Mutating a minibinder against a HEAT repeat protein

A tyrosine stands on a helix of the target, with leucine and valine side chains nearby and charged residues around the edges of the site. The target is a HEAT repeat domain-containing protein from Sulfolobaceae, possibly one domain of it, and the binder has 65 residues. Every structure here is predicted, and every statement about binding is inferred from those predictions, with nothing measured.

Target: MEMDKEKVLNILRNSSNLPLDLIRRLLSDKDKDIKHEAWNYVISNVRDKDFLLELLSFHDTGTRYRAWNSVPEFVERGILTLEEVIKRKEHFLEMLKDSNKVVRALSWYVTLKPLLEMNVVSLGEVLSYSPFLCELINSEFHEVVEGVMQEFKITCKFI

Starting binder: MSKKYKEKIELIKEFLKKYDSWASDYVLSLFERPRPGEEVEKISDESLKKFVKKFIDFLDNPVDN

Modelled complex:
Amino acid sequence: MEMDKEKVLNILRNSSNLPLDLIRRLLSDKDKDIKHEAWNYVISNVRDKDFLLELLSFHDTGTRYRAWNSVPEFVERGILTLEEVIKRKEHFLEMLKDSNKVVRALSWYVTLKPLLEMNVVSLGEVLSYSPFLCELINSEFHEVVEGVMQEFKITCKFI
Amino acid sequence: MSKKYKEKIELIKEFLKKYDSWASDYVLSLFERPRPGEEVEKISDESLKKFVKKFIDFLDNPVDN
């Protein structure tokens, strides 16, 4: 960190025209408060399509997850088109099989349904990933998995 | 939004009062979206709290590049 944390937070909170290269770096900062505030800046101030589309495949998993959760808002507000998002849907589909079980569970349980309702992904595509949901059935996410199975009529085979 | 879903939202809201305000506000906003669905209503209160805690822990931990 080249700047004092409180200075960085103050700049993020009180500016509207920061360089996008700075925001990109702060969206993967190790400090959770800086990363969270950088995301708040993006939601409030950033309208550059190329930058927002980049976040859908961003290397920082937390920022990428937040970006996919914001797709309904970006499309509703006309900042992104549905077509632009659909072209990048593979990055969301990869999260349905993420090696991090928390990311996978969050993607299935929280992020998926709005993207289905908007037709960013189809149920047919999602169902091909159902084995990755089913891997979580005997985990601490058991009830979450059961809820998703009931919502989308998924049957898990146990071997 | 169903009555049972609203009750689960109030549960999450009370649970999140003990956490950092930004992460808790973000998590709450995702669950407060108008969503028809039964899976949240069928999850036990304890399992929902546990899942929400893991959500917060994910947001609070740095992600490897």

Each step mutates the incumbent, the best design so far. Mutations are always in the binder, and the partners they contact belong to the target.

Step 1 is F51V+K54D, in the binder's third helix. F51 rests against the target's A105, L106, Y109, F141 and V144, while K54 lies on V102 and F141 and forms a salt bridge with E140. Introducing the pair lowers predicted affinity. The binder shifts, V51 reaches only F141 and V144, and D54 puts a negative charge beside E140. Repulsion may contribute, though the mutations are not tested separately.

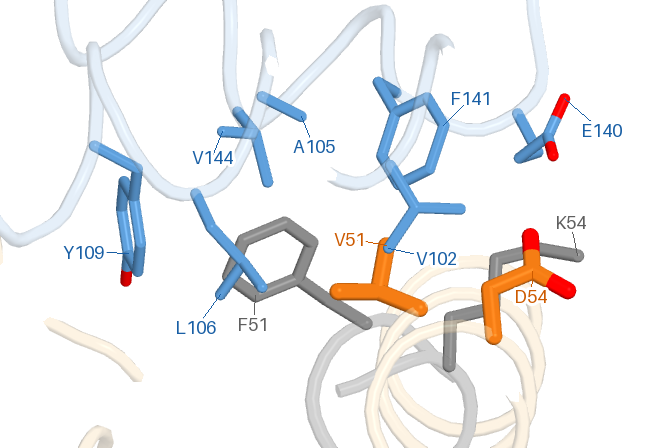
F51V+K54D near target Y109, E140, F141 and V144, with old side chains gray, new ones orange and target residues blue. Throughout, dashed lines are the polar contacts of just the one model drawn; the text follows the consensus of the predictions, so the two can differ.

Step 2 is R33E+F58M. Loop residue R33 hydrogen bonds to the backbone of target N69, and F58, in the third helix, sits among T61, G62, Y65, V103 and L106. The takeaway is that modelled binding deteriorates sharply. No reliable placement of the binder emerges. Losing either the hydrogen bond donor or the aromatic ring could be responsible.

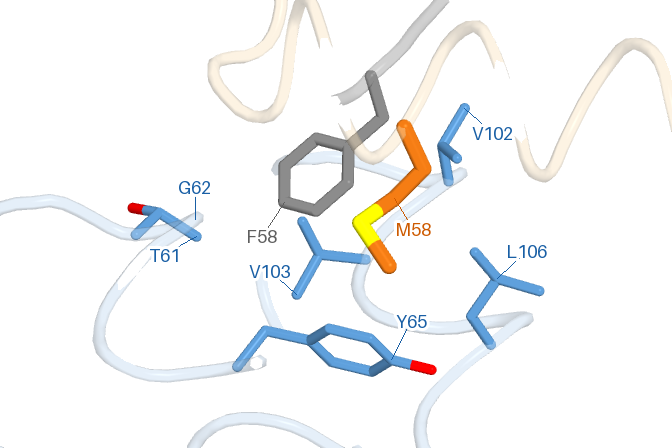
F58M beside target T61, G62, Y65, V103 and L106.

Step 3 is K42E, at a loop lysine that hydrogen bonds to target Q150. For this variant, binding probably becomes much weaker. Its position on the target is uncertain. An added acid may be unwelcome in a loop that already passes close to the target's E143 and E151.

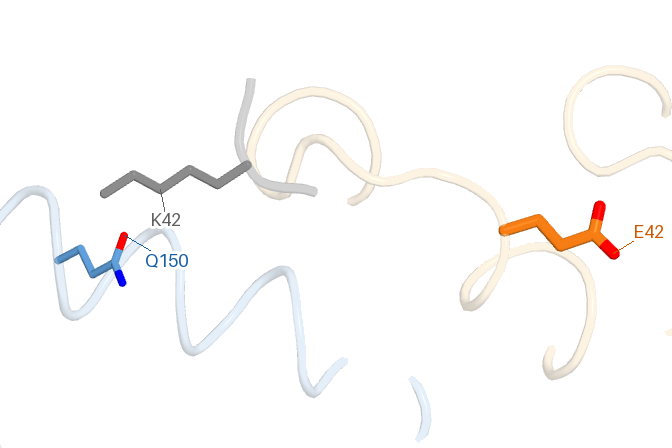
K42E near target Q150, with the variant overlaid on the earlier design's pose.

Step 4 is R33K+I43V. R33 donates its hydrogen bond to the N69 backbone, and loop residue I43 leans on target Y109, E143 and V144. According to the prediction, the variant binds far worse than the incumbent. Conservative as both mutations are, no dependable complex results. Keeping a positive charge at position 33 is not enough to preserve this variant's pose.

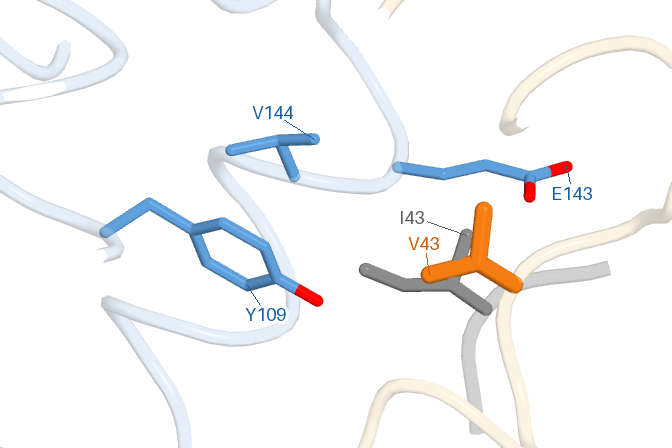
I43V beside target Y109, E143 and V144.

Step 5 is W22P, near the start of the second helix, where the tryptophan lies against target H36 and N40 and hydrogen bonds to N40. Assessed for binding, the variant is expected to hold more strongly and becomes the incumbent. P22 nestles against K32, D33 and H36, with a backbone hydrogen bond to H36. The binder's D20 no longer crowds the like-charged D33, although F31 loses Y109 and L59 loses its backbone bond to H36. Proline suits a helix's first turn, and its compact ring may let this end settle better.

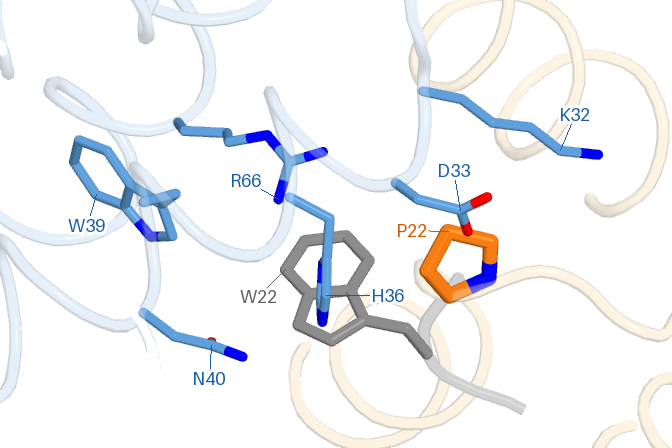
W22P among target K32, D33, H36 and N40.

Step 6 is A23N+F51I. A23, in the second helix, only grazes target H36 and R66, while F51 covers the patch from A105 to V144 seen in step 1. Carrying both, the modelled complex appears more stable, and the pair is kept. N23 hydrogen bonds to H36 and R66, and I51 contacts F141 and V144. Binder Y26 gains a hydrogen bond to N69, F31 regains Y109 and F55 reaches V102, while P22 loses K32 and its bond to H36, and L30 leaves N69. The amide's new bonds are a plausible benefit, but neither mutation is isolated. I51 touches the same residues as V51 did, so that smaller footprint alone is unlikely to explain step 1.

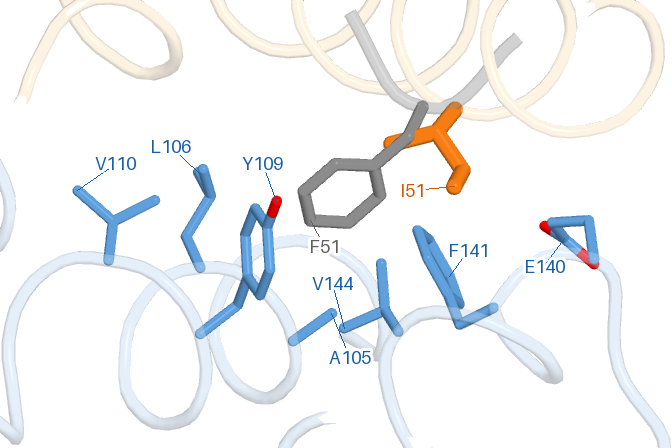
F51I near target L106, Y109, F141 and V144.

Step 7 is P36S+V63E, both in loops. P36 brushes target K113, and V63 rests on K30. Introducing these mutations greatly lowers predicted affinity. The binder finds no convincing pose. Serine may loosen a loop that proline holds in shape, though the pairing leaves the cause open.

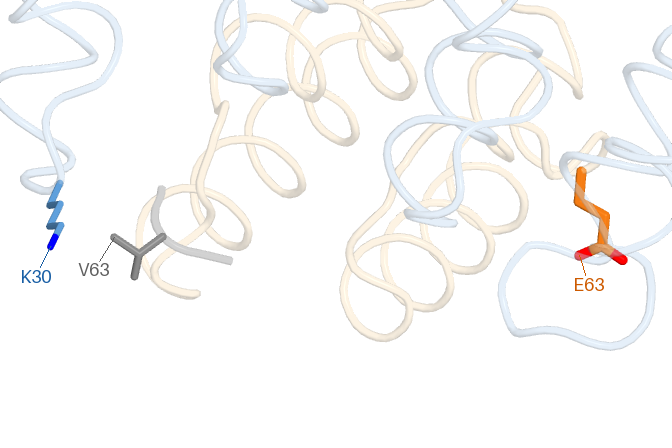
V63E near target K30, with the variant overlaid on the earlier design's pose.

Step 8 is L59F+V63E. L59, late in the third helix, has only faint contact with target K32 and R66, and V63 still rests on K30. The takeaway is that predicted binding improves, and both mutations carry forward. F59 fits against Y65, R66 and L106, while E63 scarcely reaches K30. Binder P36 now meets Y109, and F58 exchanges N100 for L106. The larger ring plausibly fills space that leucine left open. Since V63E is tolerated here, suspicion for step 7 falls more on P36S.

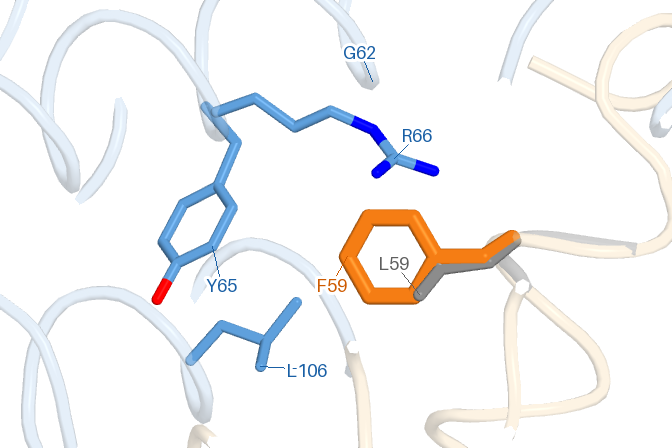
L59F beside target G62, Y65, R66 and L106.

Step 9 is I43V alone, at a residue that now just skims target Y109, E143 and V144. Binding probably persists unchanged in the model, and the incumbent stays. Valine skims the same residues, so the missing methyl seems dispensable. This points toward R33K in step 4, although I43 was more closely engaged then.

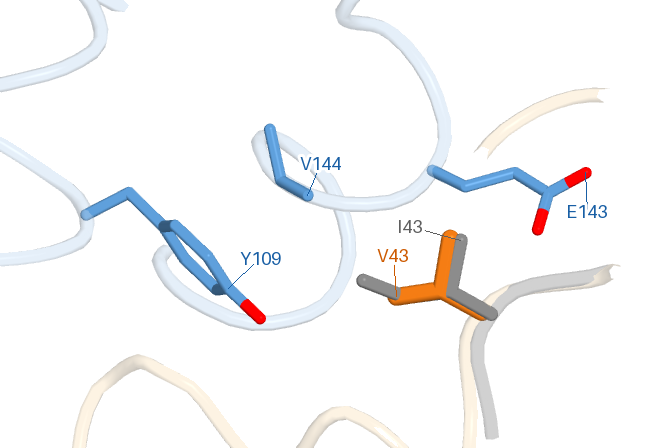
I43V near target Y109, E143 and V144.

Step 10 is V40A+K54A. Loop residue V40 lightly touches target Y109, and K54 contacts F141 and bridges to E140. According to the prediction, the variant binds about as well as the incumbent, which is retained. A40 grazes Q150, and A54 keeps only F141. Binder R35 gains packing and a backbone hydrogen bond at V110, and K42 meets Q150, but Y26 loses its bond to N69. The salt bridge appears expendable here, perhaps offset by those gains.

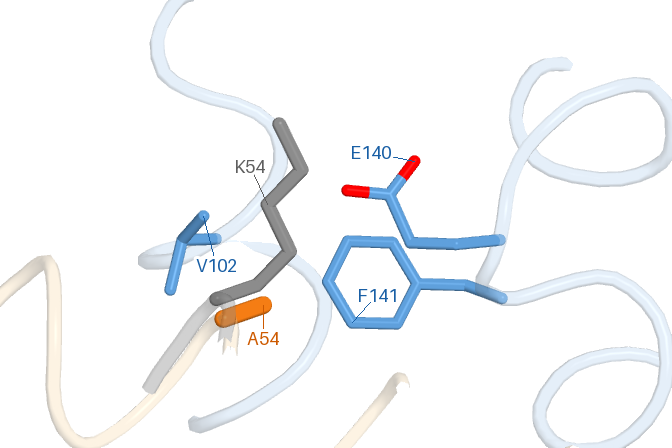
K54A near target V102, E140 and F141.

Step 11 is S47E+K50T, early in the third helix. S47 sits against target E143, and K50 hardly reaches E140. The variant is computed to bind about as strongly as the incumbent and is not adopted. E47 hydrogen bonds to the backbone of E143 but also approaches its negative charge, and T50 rests on E140. Gains and repulsion may cancel.

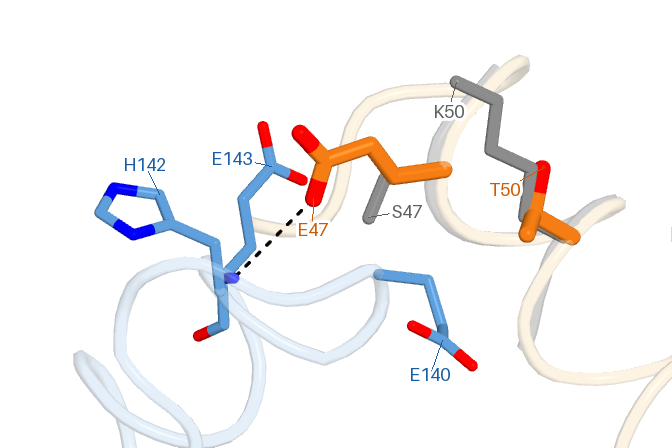
S47E+K50T beside target E140, H142 and E143.

Step 12 is E39I+S47E. Loop residue E39 has no lasting target contact, and S47 lies on E143. Carrying these, the predicted complex appears about as stable as the incumbent, which stands. I39 contacts Y109, G147 and V148, E47 stays on E143, and binder F55 reaches Y109. The extra nonpolar contact brings no net benefit.

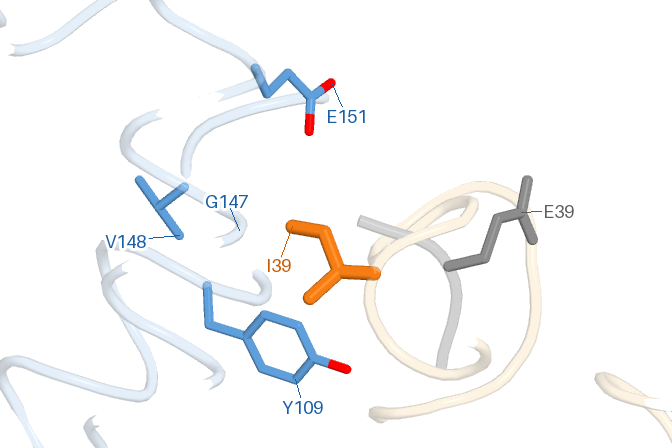
E39I near target Y109, G147, V148 and E151.

Step 13 is N23T+P36I. N23 hydrogen bonds to target H36 and R66, and P36 lies against Y109. Introducing the pair severely lowers expected affinity. No trustworthy pose remains. Threonine may be too short for asparagine's bonds, and, as in step 7, the loop loses its proline. Either could matter.

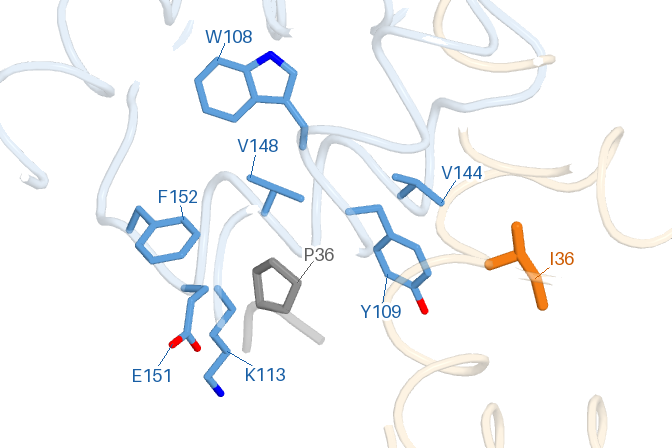
P36I near target W108, Y109 and K113, with the variant overlaid on the earlier design's pose.

Step 14 is Y26H+D60E. Y26, in the second helix, lies along target R66 and hydrogen bonds to N69, while D60, ending the third, forms a salt bridge with K32. The takeaway is that modelled binding holds steady, so the incumbent remains. H26 keeps the packing and hydrogen bonds to R66 instead, E60 preserves the bridge, and binder P22 slips off D33. Each replacement seems able to do a similar job.

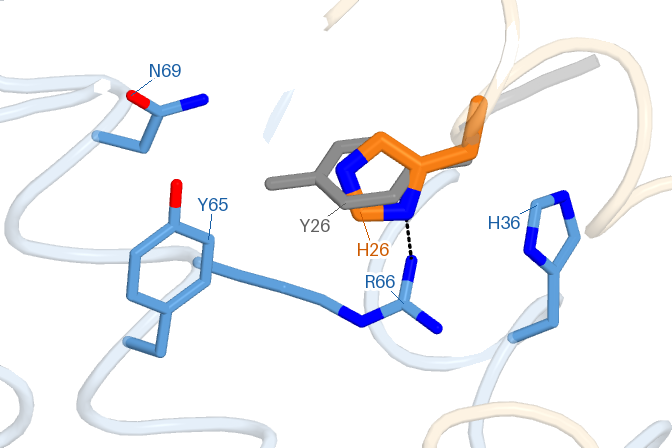
Y26H among target H36, Y65, R66 and N69.

Step 15 is E39I alone, again replacing a glutamate with no persistent target partner. Predicted binding probably deteriorates a great deal. The binder can no longer be placed with confidence. The contacts do not explain this, nor why the same mutation is tolerated alongside S47E.

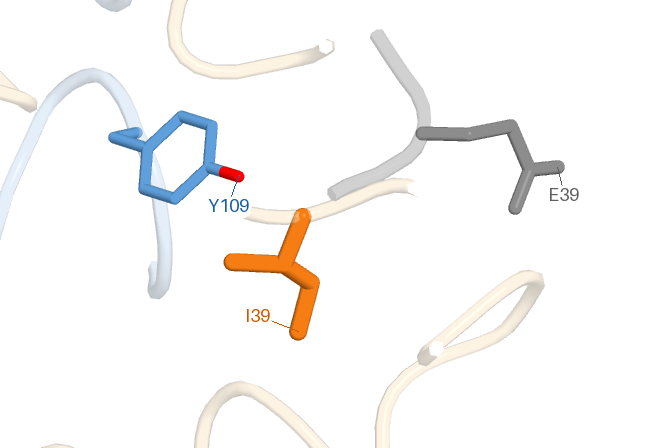
E39I near target Y109, with the variant overlaid on the earlier design's pose.

Step 16 is K50R+F58K. K50 makes glancing contact with target E140, and F58 is set among G62, V102, V103 and L106. According to the prediction, the variant binds far worse than the incumbent. It has no settled pose. Burying a charge in this nonpolar patch is the likelier problem, though K50R is not tested alone.

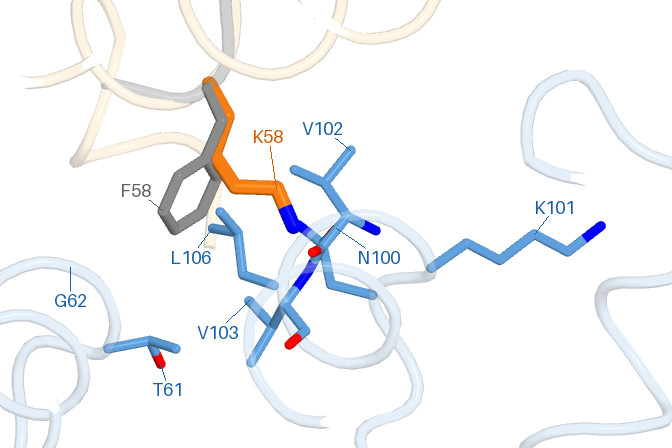
F58K near target G62, V102, V103 and L106, with the variant overlaid on the earlier design's pose.

The best design is the one from step 8, carrying W22P+A23N+F51I+L59F+V63E. It is predicted to bind far better than the start, with a confidently modelled interface.

Final binder: MSKKYKEKIELIKEFLKKYDSPNSDYVLSLFERPRPGEEVEKISDESLKKIVKKFIDFFDNPEDN

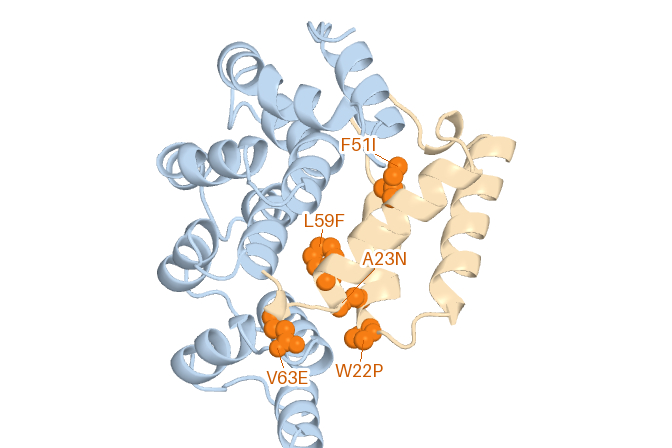
The final complex, with the target pale blue, the binder pale orange and side chains that differ from the start as orange spheres.

The predictions favor a nonpolar face on the binder's third helix, with I51, F55, F58 and F59 covering the target's Y65, V102, V103, L106, F141 and V144. Binder L30, F31 and P36 extend that cover to target V110 and Y109. On the second helix they favor a compact proline at 22, an amide at 23 for target H36 and R66, and a polar ring at 26 against R66. At the edges, binder S44 hydrogen bonds to target E143, and either acid at 60 pairs with K32. Positions 43, 47 and 50 allow some variation, as does 54, though an acid there faces target E140.

The predictions argue against an acid at binder position 42 and against isoleucine at 39 on its own. They also counsel keeping R33, P36 and F58: every variant replacing one of them is predicted to bind far worse, although each also carries a second mutation.